The starting design is a minibinder of 82 residues with two helices, set against an outer membrane protein beta-barrel domain-containing protein from Burkholderiales.

Target sequence: MNVRKISAVLIFLFSSACAHAEGKEFAPLDYATLGVWANTPLGVSARVGLAIPTGNDSAVTVGNEFGLYGSKQFVGYRVAAKGHGVFWGGVDLARWKTRSNPWLADGHTEYYGVEAQVIIFRAGLMFPKGDGHHPRLSLGAGFGF

Starting design: GPLTPEEQDRAEAEEMRQDLAVNHALAMAMLKHTKKQIKAAKAQVKKEGSKESRDRLAYLKIKKMMIKITAKVMLYLIAALQ

Predicted starting complex, target first:
């Protein structure tokens, strides 16, 4: 079963079920994490998922990121700047799966690791699954929540 | 026989295009919801005129812009993965 497909379907079904339970509004849709990035290993990528509030300025995030050279699934924690800031900082646990020609990583390889974001910058440590591959850095810049 | 690397990459790209299509639909639902929130937030600013109400409206407008950009990048990725 494909983790990316399961995650997308579960996000959609969960959003629909929560809206139903809370009446007419899609309450989980108030709490989105979104963004666009240029980064290793995925290249240009789009992030989409849920940001489940844990406080006034914090959220647990879960979702997917899709790029030219692979995909990522994440579970993380975000904080916003006080006073309705536009930029979020946070950390993720992530799984990357690369395709052909990824930036600064091995193709067709699964990595697990951690990633941090501060304002427009992100950096992560990627540890490969399987022999014959080495840990890699994920570096990027972008914009999103 | 087993898939060549090229055949494997095409299969992975097709799977990712399908995932992107589903997530693009989610982003469009988020956009629709955010537009409704903006309408309500404009009414709240008119009613209260508070800094808090104006800040919320500004946040929602930025969120709307980001959803639009993210959805457009998803469409770009779908096209690029063909």

In the first helix, binder Asp9 forms a salt bridge with target Arg99 and hydrogen bonds to Ser100, both in a loop, while binder Met16, Asp19 and Leu20 gather around target Phe66. The second helix lies along a largely nonpolar surface that includes target Leu34, Val36, Val44 and Phe145. Every structure here is computed, and every effect on binding is a prediction, not a measurement. Each design is compared with the parent, the best design up to that point.

What does N23M+H33M, in the first helix, do to the starting design?

Prediction: The pair is expected to help, and this design becomes the parent. Binder Met23 rests on target Val48, as Asn23 did. Binder Met33 gives up the histidine's contacts with target Glu25 and Leu29 and its hydrogen bond to the Phe26 backbone, and lies against Phe26 and Pro28 instead. Flexible, nonpolar side chains probably suit these greasy surroundings, though neither change can be credited alone.

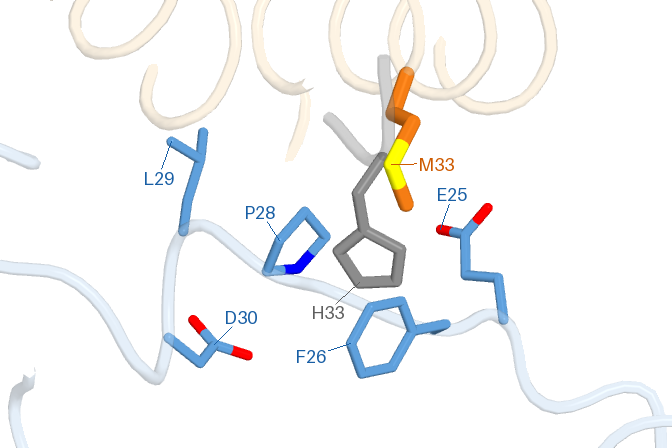
H33M is shown with target Glu25, Phe26, Pro28, Leu29 and Asp30, with the old side chain gray, the new one orange and target residues blue. Dashes in these pictures mark polar contacts in a single prediction; the description keeps to bonds found in a majority of the models.

How does E12I+D19N, which removes two negative charges, compare with the parent?

Prediction: It is predicted to be harmless but no improvement, so the parent stays. Binder Ile12 leans on target Arg99 as the glutamate did, and binder Asn19 keeps the contact with target Phe66. Neither acid forms a salt bridge in this parent, which may be why their charges seem dispensable.

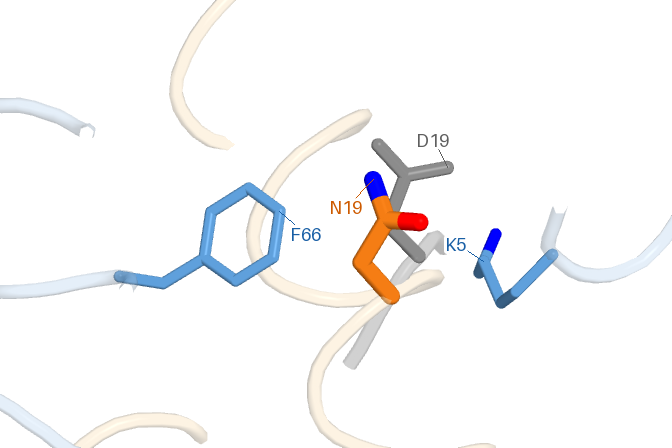
D19N is shown with target Lys5 and Phe66.

What follows from L20R+M23L, about a helical turn apart?

Prediction: This design is expected to be a much weaker binder. Binder Leu20 sat against target Phe66 and binder Met23 against target Val48, but neither replacement finds a steady partner. Binder Asp9 also loses its salt bridge. A charged arginine is plausibly a poor match for the nonpolar patch, and leucine may lack methionine's reach.

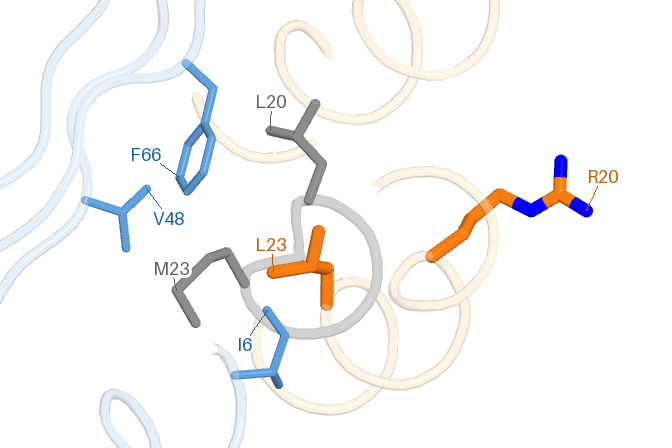
M23L and L20R are shown with target Ile6, Val48 and Phe66.

Now take D9L+A80I, with a change in each helix. How does it fare?

Prediction: It underperforms badly in silico. The complex has no reliable modelled arrangement, so new contacts cannot be described. Leucine cannot supply the salt bridge and side-chain hydrogen bonds that binder Asp9 makes with target Arg99 and Ser100, which is a likely cause. Binder Ala80 only grazed target Leu68, but a bulkier isoleucine there could also contribute.

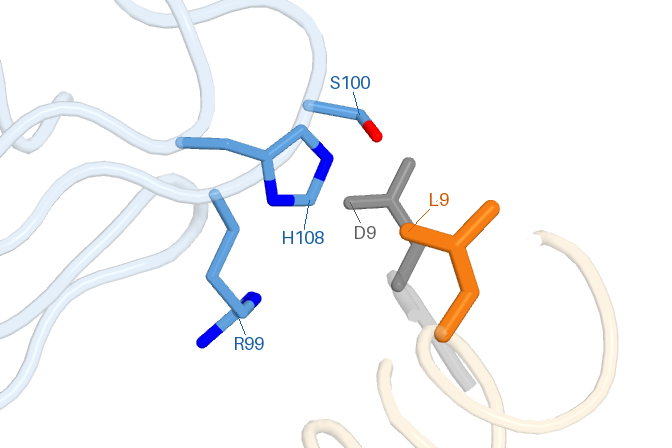
D9L is shown with target Arg99, Ser100 and His108.

What is the effect of D9K+M16T?

Prediction: These changes are expected to hurt considerably. Binder Lys9 merely touches target Ser100, without the aspartate's hydrogen bonds or salt bridge, and brings a positive charge near target Arg99. Binder Thr16 hydrogen bonds to Arg99 but loses the methionine's packing on target Phe66. Both designs that replace Asp9 do poorly, which suggests that it matters, although each carries a second change.

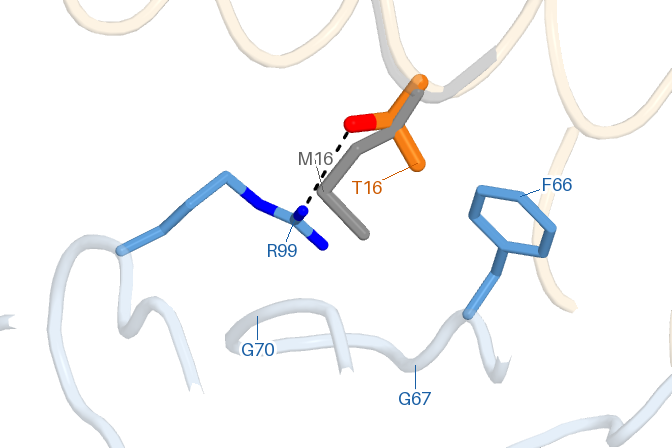
M16T is shown with target Phe66, Gly67, Gly70 and Arg99.

D19Y+L77F puts an aromatic ring in each helix. What happens?

Prediction: The design performs about as well as the parent in silico and is not kept. The binder shifts on the target. Its Tyr19 retains target Phe66 and adds packing and a backbone hydrogen bond at Ala46. Its Phe77 meets target Val36 and Val44, leaving the leucine's site at Ser45, Gly67 and Leu68. The Asp9 salt bridge is lost, so gains and losses may cancel.

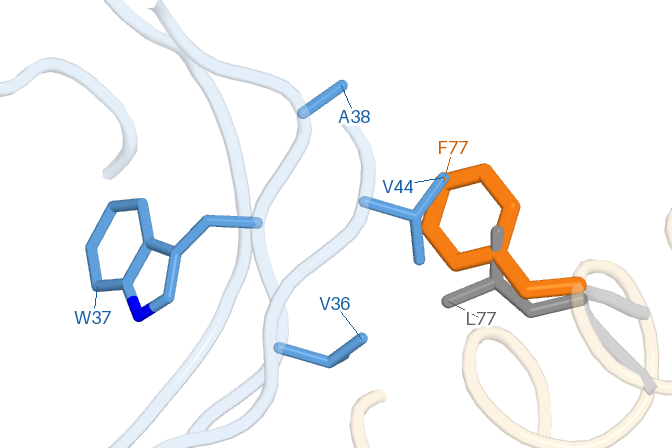
L77F is shown with target Val36, Trp37, Ala38 and Val44, with the old binder laid onto the new pose.

Where does M16F+R56N stand against the parent?

Prediction: It is predicted to be very harmful. Binder Phe16 still touches target Arg99, but trades the methionine's contact with Phe66 for Arg4 and Ser71, and the Asp9 salt bridge disappears. Binder Arg56 only brushed target Ala27, and Asn56 has no lasting contact. Position 16 is therefore the likelier cause: like threonine, the rigid ring fails to span Phe66 and Arg99 as methionine does.

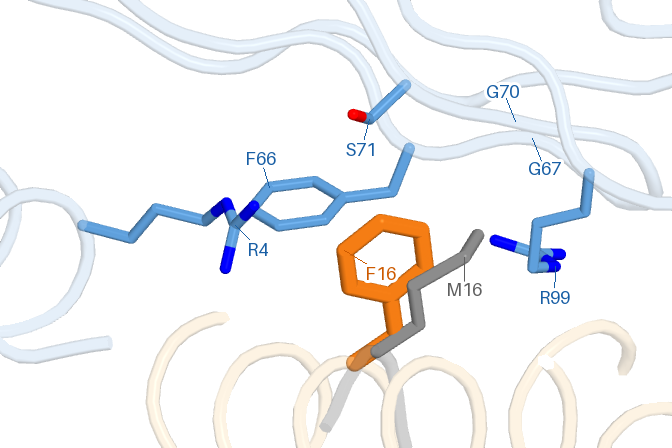
M16F is shown with target Arg4, Phe66, Gly67, Gly70, Ser71 and Arg99.

What does D19N+T70I do?

Prediction: This design is expected to be a stronger binder, and it becomes the parent. Binder Ile70 keeps the threonine's contacts with target Leu34 and Val36 and extends to Gly35 and Phe143. The binder shifts, and its Asn19 now touches target Leu10 as well as Phe66, while its Val22 gains target Phe14 and its Met23 gains Ala46.

Isoleucine is branched like threonine but larger and without the hydroxyl, which plausibly suits these nonpolar strands. D19N brought no gain alongside E12I, hinting that T70I matters more, but neither is tested alone.

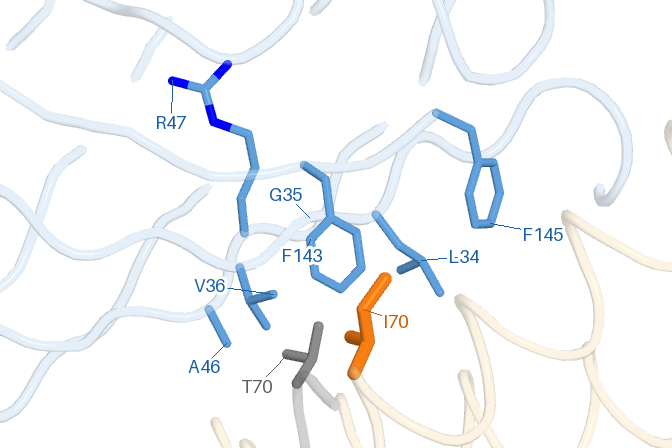
T70I is shown with target Leu34, Gly35, Val36, Ala46, Arg47, Phe143 and Phe145.

How does this parent respond to A13G+A80N?

Prediction: The changes are predicted to be harmless, with no gain, and are set aside. Binder position 13 only skims target Arg99 before and after, as binder position 80 does target Leu68. Both lie at the rim of the interface, where these side chains seem to contribute little.

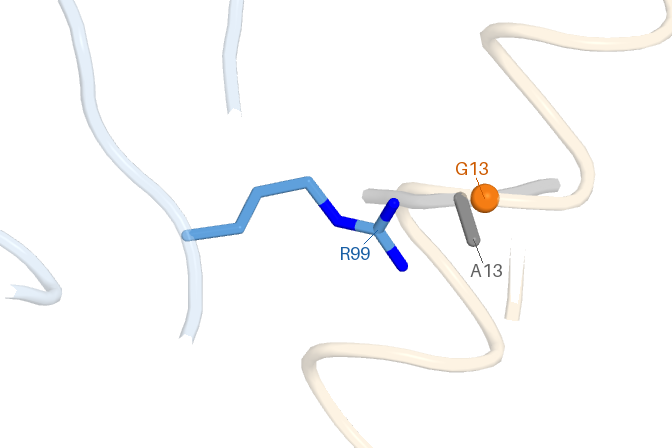
A13G is shown with target Arg99.

And if the pair is A13G+Y76W?

Prediction: Binding is expected to stay about the same, so the parent stands. Binder Gly13 remains marginal to target Arg99. Binder Trp76 keeps the tyrosine's contact with target Val44 and adds Leu68. There appears to be room for a larger ring, but the added contact brings no clear benefit.

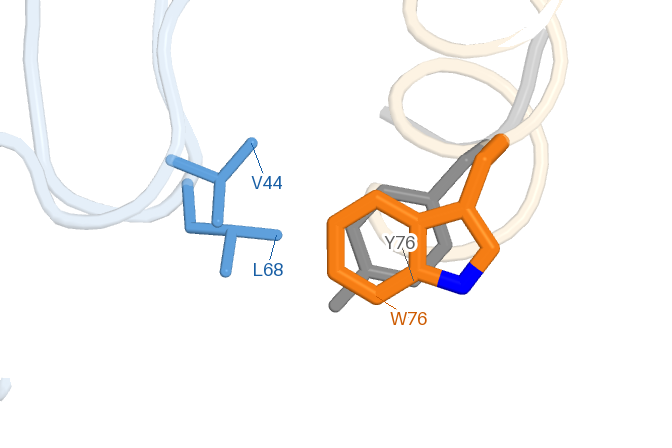
Y76W is shown with target Val44 and Leu68.

What comes of E12K+L81P?

Prediction: The design underperforms in silico. Binder Glu12 lay against target Arg99, whereas Lys12 has no steady contact, and binder Asp9 loses its salt bridge and its hydrogen bond to the target Ser100 backbone. Since isoleucine was tolerated at position 12, the positive charge is a likelier problem than the missing acid. Binder Pro81 also loses the leucine's faint contacts with target Gly67, Leu68 and Arg99, and may fray the end of the helix.

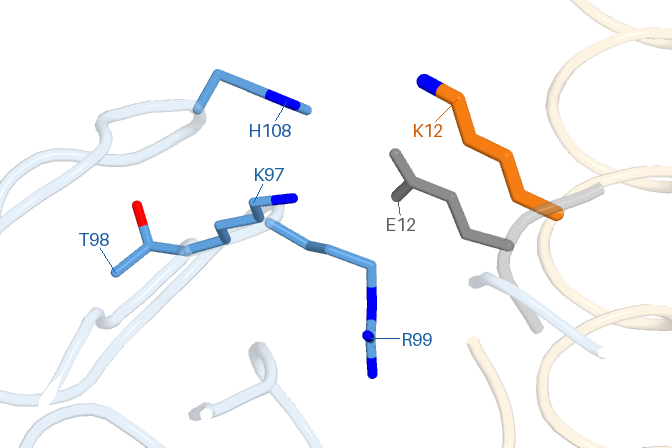
E12K is shown with target Lys97, Thr98, Arg99 and His108.

What difference does A25T+D55A make?

Prediction: It is expected neither to help nor to hurt, and is not carried forward. Binder Thr25 rests on target Phe14 just as the alanine did. Binder position 55 has no steady target contact in this parent or after the change, so its charge probably matters little.

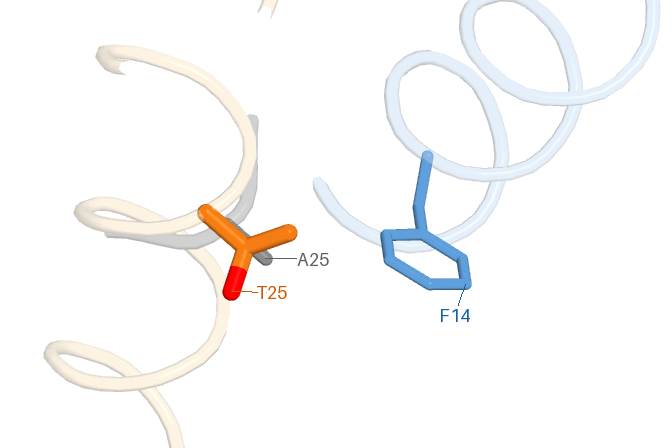
A25T is shown with target Phe14.

How does N19L+L77Y compare?

Prediction: This is expected to be a far weaker binder. Binder Leu19 keeps target Phe66 but swaps Leu10 for Val3. Binder Tyr77 hydrogen bonds to the backbone of target Val44 and Leu68, yet loses the leucine's contacts with Ala46 and Gly67. The binder shifts, and its Asp9 loses the hydrogen bond to the target Ser100 backbone. The new hydrogen bonds may not make up for the disturbed fit.

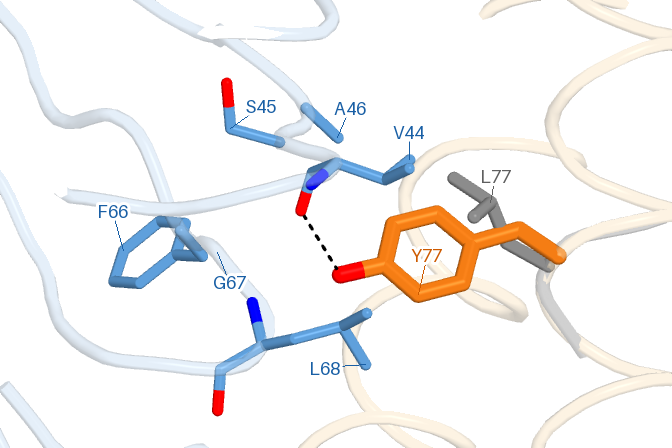
L77Y is shown with target Val44, Ser45, Ala46, Phe66, Gly67 and Leu68, with the old binder laid onto the new pose.

L20M+I70V exchanges nonpolar residues for other nonpolar residues. What is the result?

Prediction: The pair is predicted to be strongly harmful. Binder Met20 keeps the leucine's contact with target Phe66. Binder Val70 still covers target Leu34, Gly35 and Val36 but, like the original threonine, misses Phe143. The first helix also loses contacts that arrived with D19N+T70I: binder Asn19 with target Leu10, Val22 with Phe14, and Met23 with Ala46. Isoleucine's extra carbon may help seat the whole binder, though L20M could share the blame.

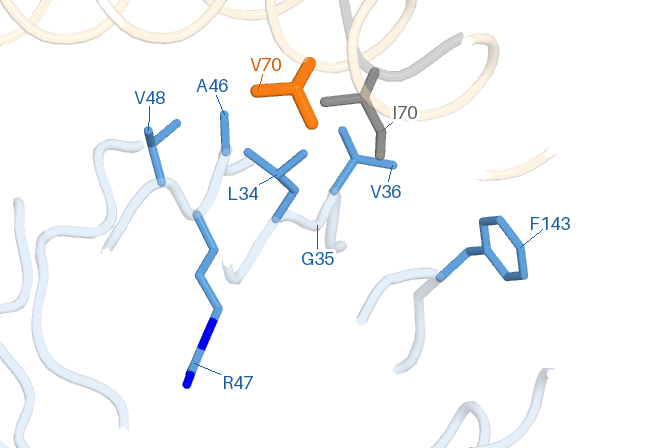
I70V is shown with target Leu34, Gly35, Val36, Ala46, Arg47, Val48 and Phe143.

What about I62R+L77Y, both in the second helix?

Prediction: It underperforms by a wide margin in silico. Binder Arg62 leaves the isoleucine's partner, target Val86, and hydrogen bonds to the backbone of Gly83 and His84. Binder Tyr77 bonds to the target Val44 backbone and again loses Ala46 and Gly67. Both designs with tyrosine here do poorly, while one with phenylalanine held level on an earlier parent. The hydroxyl may thus be more troublesome than the ring, although the accompanying changes differ.

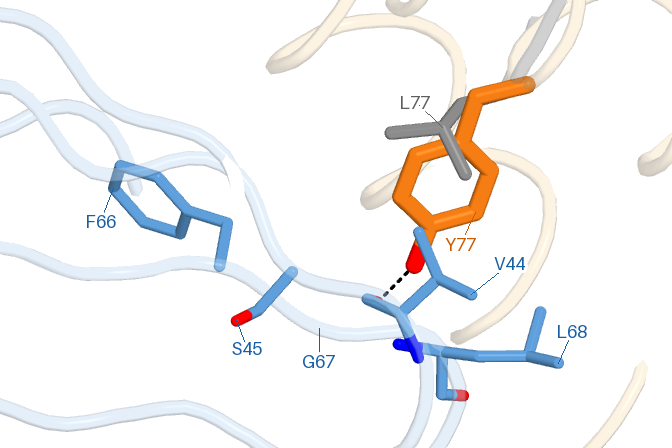
L77Y is shown with target Val44, Ser45, Phe66, Gly67 and Leu68.

How does A13G+M33Y fare?

Prediction: It is predicted to be harmless without being helpful, and the parent is retained. Binder Gly13 again has little contact with target Arg99. Binder Tyr33 keeps the contacts that methionine makes in this parent, with target His20 and Leu29, and adds packing and a hydrogen bond at Asp30. That bond may be worth little because water can satisfy the same groups.

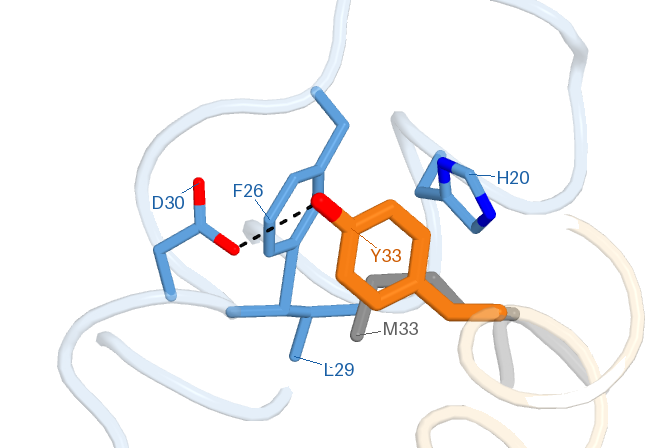
M33Y is shown with target His20, Phe26, Leu29 and Asp30.

The best design overall carries D19N+N23M+H33M+T70I. It far outperforms the starting design in silico, and its interface is modelled with confidence.

Final design: GPLTPEEQDRAEAEEMRQNLAVMHALAMAMLKMTKKQIKAAKAQVKKEGSKESRDRLAYLKIKKMMIKIIAKVMLYLIAALQ

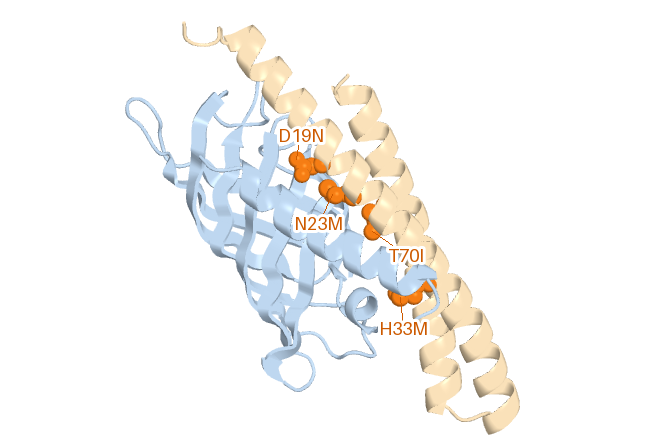
The whole final complex is shown with the target pale blue, the binder pale orange and the side chains that differ from the start as orange spheres.

Because the changes come in pairs, the lessons for single positions are inferences. The predictions favor a broad nonpolar interface with a polar anchor, binder Asp9, held against target Arg99 and Ser100. In the binder's first helix, they favor flexible Met16 spanning target Phe66 and Arg99, Leu20 on Phe66, and Met23 reaching Leu10, Ala46 and Val48. Position 19 does well with asparagine, and position 33 takes methionine or tyrosine. In the second helix, they favor binder Ile62 on target Val86, Ile70 reaching from Leu34 and Val36 to Phe143, and Leu77 fitting against Val44, Ala46, Gly67 and Leu68. Binder positions 13, 25, 55, 76 and 80 accept some variation without gain.

The predictions argue against replacing binder Asp9 or Met16, placing lysine near target Arg99, putting arginine at binder position 20 or 62, shortening the side chain at 23 or 70, and using tyrosine at 77. Extra hydrogen bonds do not appear to compensate for lost nonpolar packing on this target.